Nanobody design against OHCU decarboxylase

This site on the Micrococcales enzyme 2-oxo-4-hydroxy-4-carboxy-5-ureidoimidazoline (OHCU) decarboxylase poses a problem of mixed chemistry. Small side chains and a phenylalanine lie among charged residues, on helices and their adjoining loops. A binder has to cover the nonpolar parts without leaving nearby polar groups short of partners.

Target sequence: MDLIEFDRLPAGEARDVVRPCLDVDRWIDTVVAGRPFESVAAAAEFARTAASPLQPQEIDAALAHHPRIGEKAEGDSAEAAHSSREQAGLGALETDVEERLRAGNAAYEERFDRVFLIRAAGRTPAEILSELDRRMANSDDEEIAEVGAQLIEIAVIRLEGILS

Starting nanobody (VHH) sequence: QVQLQESGGGLVQAGGSLRLSCAASGITISSYLLAWYRQTPGKQRERIAIILTDGTPFYVDSVKGRFTISRDDAKNTMYLQMNSLIPEDTAVYYCNLPRLRDGELEDFWGRGTQVTVSS

A model of the two together, with the target as the first chain:
């Protein structure tokens, strides 16, 4: 969908278009209310700050749409399609990398009681494993802020993809 | 009943400054983004600045570096500081609050305030 078409949608339809980017009503409503945008880049810049920082309950609700890194989202939803495209850049994983990601996901979930969320688009498997190790050292407060930042990065990339 | 009221417009010489205010009543602005628009005769209204709930501003290129949007949520008021004014800034200036309600966008507008920049 091009930007001009998006800018002219009725608000309800515009909300439906952007919800797969980030299912947080405050973010959705701010992005829709911020129309029209001068460019896709302007829309992305606006969307990056639209609800930053996310509140903890917003983060928890948004995480329900994200599979573990290295796993497929189930179903045919727009969220599942976005997730599959985002992980396609990882390529076929070697068996030892797959095992390290699975073990890292399990350790992270045991420590923080949530799935490990990271913007996979534009990162190598080695970079993802490095970030997992770094974030394991975060305090609870540091880590929830990091999760919120990753959700926003993912949302902006998804929005750019929708509007291009 | 939501009302937005602009003030602070007037006549100013090129290079001068003005500060516009937009006072809101019937709504608490803290949960909403706010915008300034302007309109010259025979042209469509142009959005020139937005301010998000956290105070983050966005500007069109023609005013960037010269205009500053701000908000004081405790006073339920938005501001536009306009510096280094040029004759091309002559317009009616409107404040805007877009509200999403039941999936529908409601735009609230002020009545506008005239800014005239003489050469």
């Amino acid at each position: 969908m091009d930007l001009i078409e998006f800018d002219r949608l009725p608000a309800g339809e515009a909300r439906d278009v952007v919800r797969p980017c980030l299912d947080v009503d405050r973010w959705i409503d701010t992005v829709v209310a911020g129309r029209p945008f001068e460019s896709v880049a302007a829309a992305a810049e606006f969307a990056r700050t639209a609800a930053s920082p996310l509140q903890p309950q917003e983060i928890d609700a948004a995480l329900a749409h994200h599979p573990r890194i290295g796993e497929k989202a189930e179903g045919d939803s727009a969220e599942a399609a976005h997730s599959s495209r985002e992980q396609a850049g990882l390529g076929a994983l070697e068996t030892d990398v797959e095992e390290r990601l699975r073990a890292g996901n399990a350790a992270y979930e045991e420590r923080f009681d949530r799935v490990f969320l990271i913007r996979a688009a534009g990162r190598t498997p080695a970079e993802i494993l490095s970030e997992l190790d770094r974030r394991m050292a975060n305090s609870d407060d540091e880590e929830i802020a990091e999760v919120g930042a990753q959700l926003i990065e993912i949302a902006v990339i998804r929005l750019e993809g929708i509007l291009s | 009943q939501v009302q937005l009221q602009e003030s602070g417009g007037g006549l100013v010489q090129a290079g001068g400054s003005l500060r516009l205010s937009c006072a809101a009543s019937g709504i608490t602005i803290s949960s909403y983004l706010l915008a300034w628009y302007r309109q010259t005769p025979g042209k469509q209204r142009e959005r020139i600045a937005i301010i998000l709930t956290d105070g983050t501003p966005f500007y069109v290129d023609s005013v960037k570096g010269r205009f500053t949007i701000s908000r004081d949520d405790a006073k339920n008021t938005m501001y536009l500081q306009m510096n280094s004014l040029i004759p091309e800034d002559t317009a009616v200036y409107y404040c805007n609050l877009p509200r999403l309600r039941d999936g529908e966008l409601e735009d609230f507008w002020g009545r506008g305030t005239q800014v005239t920049v003489s050469s």

Residues are numbered sequentially along each chain, not by an antibody scheme. All structures and effects on binding described here are computed rather than measured.

At the start, the nanobody's CDR2 covers target E45, F46 and T49, while CDR1 and CDR3 meet at target A33. CDR3 also reaches target G12, R15, D29 and V32. In the framework, R47 hydrogen-bonds to the target backbone at G34, R35 and P36, and V60 lies against target E38. Each mutant carries one or more swaps in the nanobody and is compared with the working design, the best one up to that point.

1. L33Y, in CDR1, is predicted to diminish binding. The leucine rests against target A33, whereas the tyrosine mutant has no reliable modelled position on the target. A hydroxyl-bearing ring may be too large for this spot. The starting sequence remains the working design.

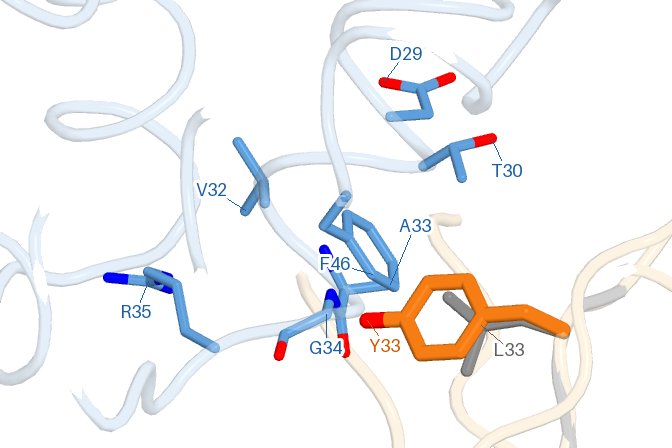
L33Y laid onto the earlier pose near target A33, G34 and F46, with the old side chain gray, the new one orange and target residues blue. In every panel, a dashed line is a polar contact in that particular model; some don't hold up in repeat predictions, and the text doesn't count them.

2. P98F, in CDR3, leaves predicted binding about the same. Phenylalanine touches target A33 as proline does, but binder L33 loses its own contact with that alanine, and binder G103 loses its backbone hydrogen bond to target G12. The ring appears to fit at some cost to other contacts, and the swap is not kept.

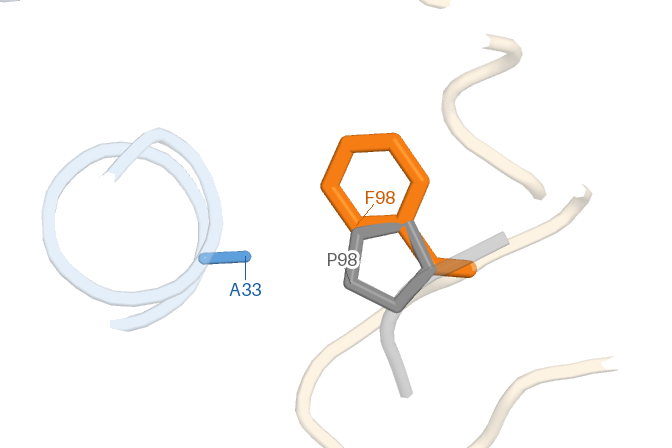
P98F beside target A33.

3. With L33F in CDR1, F58V in CDR2 and G103M in CDR3, predicted binding is weaker. The original residues meet the target at A33, at E45 and F46, and at the G12 backbone, respectively. The model cannot place the mutant with confidence. Added bulk at 33, a lost ring at 58 or a less flexible backbone at 103 could each contribute, and all three swaps are dropped.

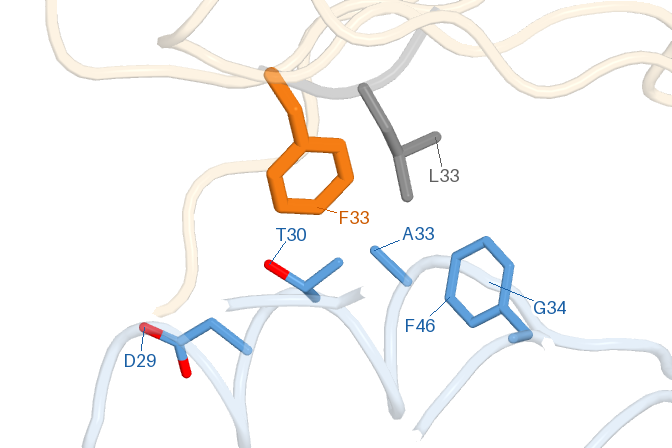
L33F near target D29, T30, A33, G34 and F46.

4. I50L and L52P in CDR2, together with L100I in CDR3, are predicted to boost binding. Positions 50 and 52 both stay against target F46, although the proline gives up leucine's contact with target T49. At 100, isoleucine keeps target D29 and V32 and trades R15 for A33. These nonpolar shapes may fit the surface more closely, with proline perhaps steadying CDR2, but no single swap can take the credit. All three enter the working design.

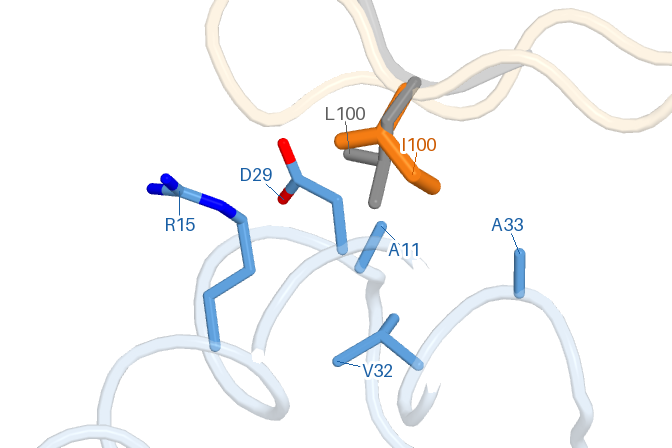
L100I among target R15, D29, V32 and A33.

5. The CDR2 swap F58W makes the nanobody much less likely to bind, by the model. Phenylalanine lies against target E45 and F46, and with tryptophan no dependable complex emerges. The larger double ring probably does not fit the same space, so F58 stays.

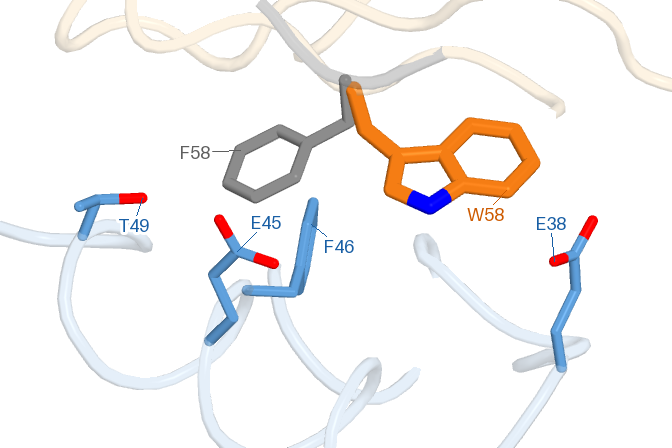
F58W laid onto the earlier pose near target E45, F46 and T49.

6. L50I and T56V in CDR2, with I100L in CDR3, are expected to hurt badly. In the working design, L50 touches target F46, T56 touches target T49, and I100 covers target D29, V32 and A33. The mutant's placement is uncertain. Two swaps merely restore starting residues, so the cause may be the loss of threonine's hydroxyl, or a poor match between those older residues and P52. None is retained.

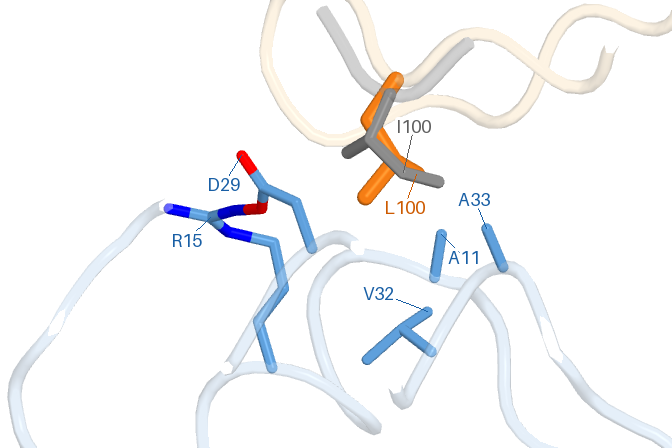
I100L near target R15, D29, V32 and A33.

7. With D54N, in CDR2, the modelled interaction gets much stronger. Aspartate simply rests against target T49. Asparagine hydrogen-bonds to the target backbone at T49, A50 and S52, where a helix gives way to a loop, and also lies against A50. Binder P52 gains contact with target A50, while binder T56 and F58 lose their contacts with target T49 and E45, respectively.

The likely explanation is that helix ends expose backbone carbonyls. Asparagine's amide can donate hydrogen bonds to them, whereas the similarly sized but negative aspartate cannot. N54 joins the working design.

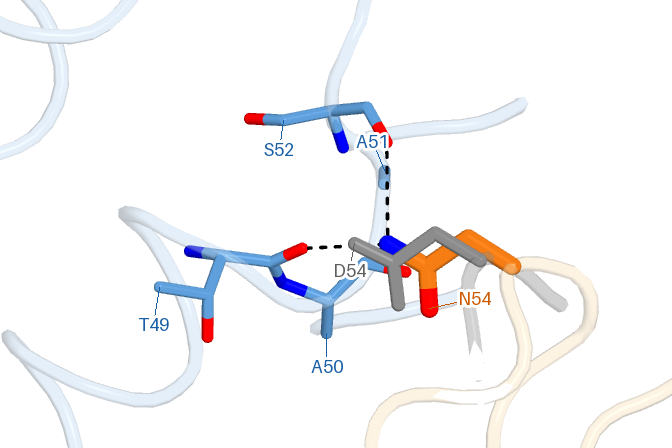
D54N beside target T49, A50, A51 and S52.

8. Combining L33I in CDR1, N54Y in CDR2 and G103F in CDR3 is predicted to diminish binding sharply. Beforehand, L33 touches target F46, N54 bonds to the backbone around target A50, and G103 bonds to that of target G12. Afterward, the model finds no convincing arrangement. Losing the amide is a plausible cause, though the other swaps may add to it. The mutant is set aside.

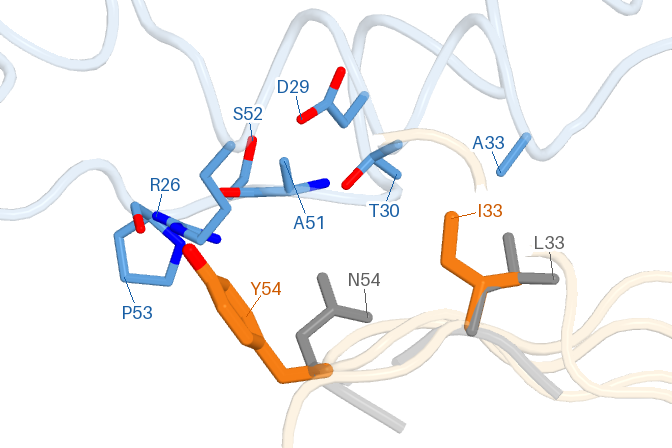
N54Y and L33I laid onto the earlier pose near target R26, T30, A33, A51 and S52.

9. For P52F and T53E in CDR2 plus I100N in CDR3, predicted binding is far weaker. P52 sits against target F46 and A50, T53 only grazes target R26, and I100 covers target D29, V32 and A33. The mutant cannot be positioned reliably, so there is no evidence of a salt bridge from the new glutamate to target R26. Crowding at 52 or a polar group on the largely nonpolar patch under 100 could be responsible. The working design is unchanged.

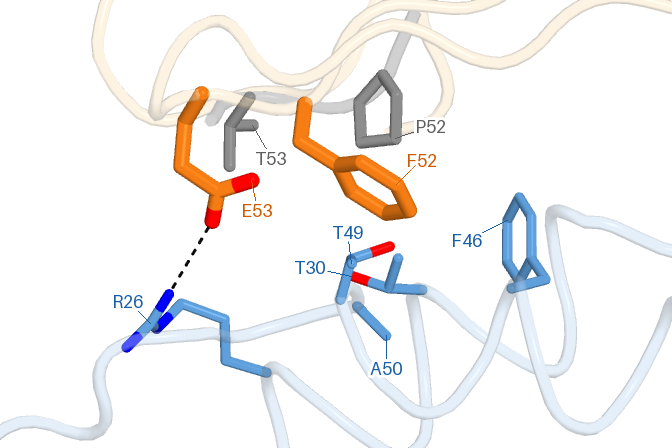
P52F and T53E near target R26, T30, F46, T49 and A50.

10. F58Y in CDR2, with I100V and L105I in CDR3, is expected to hurt. Tyrosine keeps the ring's contacts with target F46 and A50 and adds hydrogen bonds to target T49 and the A50 backbone. I105 meets target A11 more fully than leucine does. However, the shorter V100 retains only target D29, losing V32 and A33, and binder N54 no longer rests against target A50. The lost nonpolar contact may outweigh the new hydrogen bonds, though the swaps are not tested separately. None carries forward.

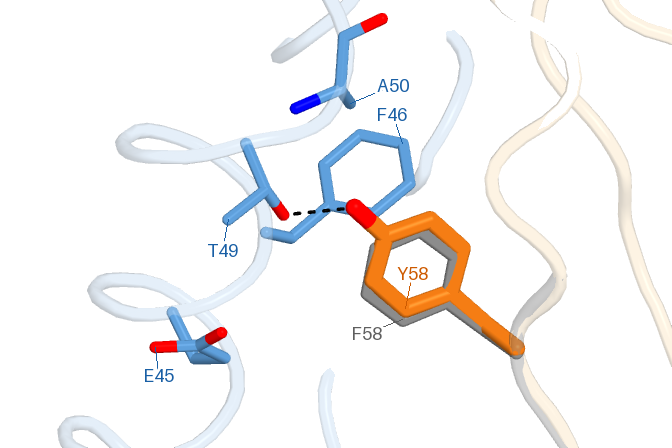
F58Y beside target E45, F46, T49 and A50.

11. A mutant with L50S, P52R and T56M, all in CDR2, is far less likely to bind, by the model. L50 and P52 cover target F46, with P52 also reaching target A50, while T56 only brushes target T49. No trustworthy complex is obtained after the swaps. A small polar serine and a long charged arginine are probably poor substitutes for the hydrocarbon cover on target F46. The swaps are discarded.

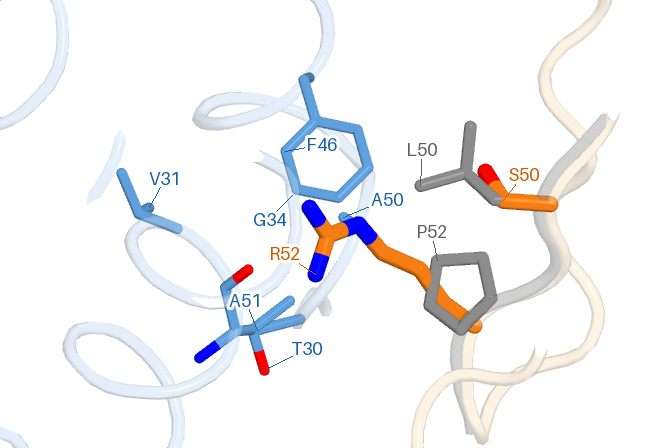
P52R and L50S laid onto the earlier pose near target T30, G34, F46 and A50.

12. N54F, in CDR2, is predicted to diminish binding greatly. Phenylalanine cannot make asparagine's hydrogen bonds to the target backbone at T49, A50 and S52, and the mutant's position becomes uncertain. This single swap shows how much the prediction depends on position 54, though it changes both size and polarity. N54 stays.

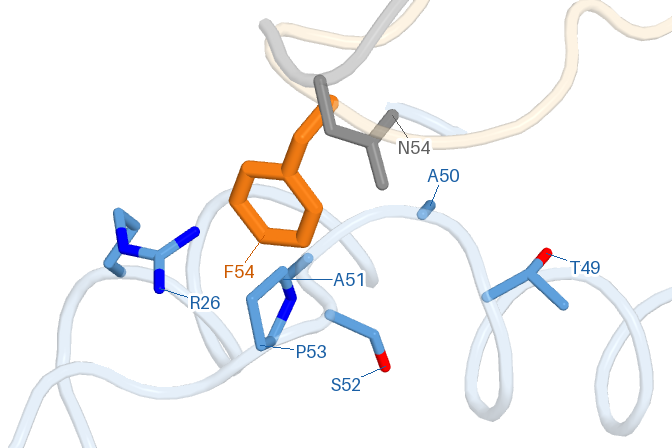
N54F laid onto the earlier pose near target T49, A50, A51 and S52.

13. With N54L at the same CDR2 position, the modelled interaction gets much weaker. The bonds to the target backbone around A50 are again impossible, and the model settles on no clear placement. Leucine is close to asparagine in size, so the results with aspartate, phenylalanine and leucine together point to hydrogen-bond donation as the key property. The working design keeps its amide.

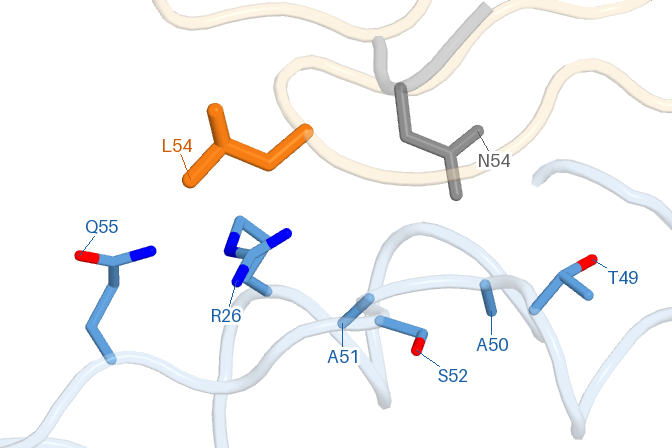
N54L near target T49, A50, A51 and S52.

14. L105Y, in CDR3, is expected to hurt considerably. Leucine makes only glancing contact with target A11, while tyrosine lies against it. Binder D61 also ceases to sit close to the like-charged target E38. Both changes look favorable, so the contacts do not explain the result. L105 is retained.

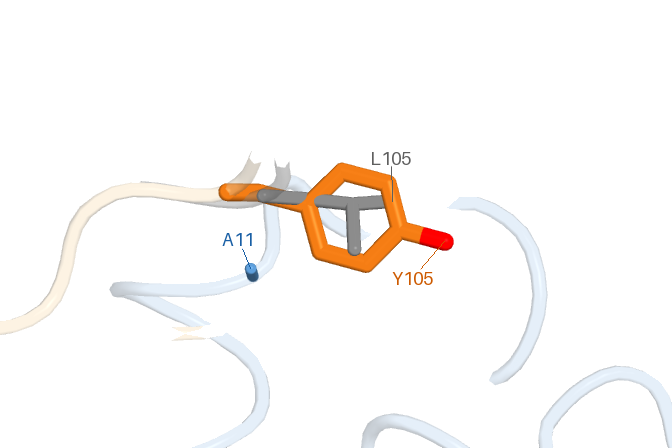
L105Y beside target A11.

15. When L50F in CDR2 is combined with G103A and L105F in CDR3, predicted binding is much weaker. In the working design, L50 touches target F46, G103 bonds to the target G12 backbone and L105 skims target A11. The mutant yields no credible binding arrangement. Every swap adds bulk, so crowding is plausible, but it cannot be traced to one position. All are dropped.

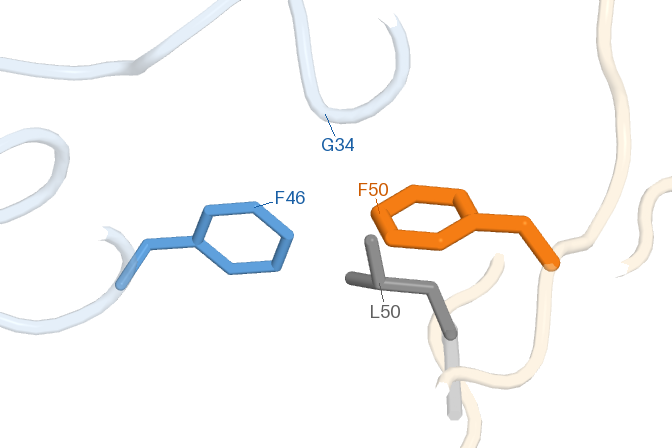
L50F near target G34 and F46.

16. P98G, in CDR3, is predicted to boost binding. Proline touches target A33, whereas glycine makes no consistent contact with the target, so direct contacts do not account for the gain. Since phenylalanine here also touches target A33 without benefit, that contact seems dispensable, and glycine's flexibility may let CDR3 settle more comfortably. G98 enters the working design.

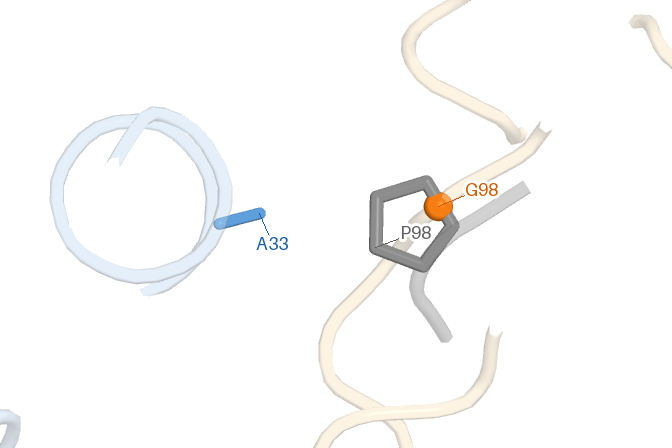
P98G beside target A33.

The best design overall carries I50L, L52P, D54N, P98G and L100I. Its predicted binding is far stronger than that of the starting nanobody, and its interface is modelled with confidence.

Final sequence: QVQLQESGGGLVQAGGSLRLSCAASGITISSYLLAWYRQTPGKQRERIALIPTNGTPFYVDSVKGRFTISRDDAKNTMYLQMNSLIPEDTAVYYCNLGRIRDGELEDFWGRGTQVTVSS

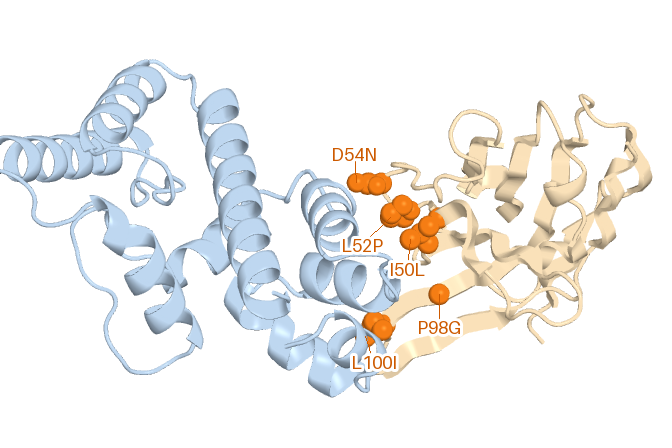
The whole final complex, with the target pale blue, the nanobody pale orange and side chains that differ from the start as orange spheres.

For this target, the predictions most clearly favor a compact hydrogen-bond donor at binder position 54, where asparagine engages the target backbone at T49, A50 and S52. Next to it, they favor closely fitted nonpolar residues: binder L50, P52 and F58 around target F46, with the last two also reaching target A50. On the other patch, binder L33 meets target A33, and binder I100 spans target D29, V32 and A33. Position 98 needs no side chain, and glycine does best among the residues tried.

Binder R47 bonds to the target backbone at G34 and P36, and binder G103 to that at G12. Both are reasonable to preserve, although R47 is never varied and G103 is changed only alongside other swaps.

The predictions argue against aspartate or hydrophobic residues at 54, tyrosine at 33 or 105, and tryptophan at 58. With less certainty, because the evidence comes from combined swaps, they also disfavor polar or bulky residues at 50 and 52, and shorter or polar ones at 100. Overall, they favor a close nonpolar fit and well-placed bonds to the target backbone over larger side chains.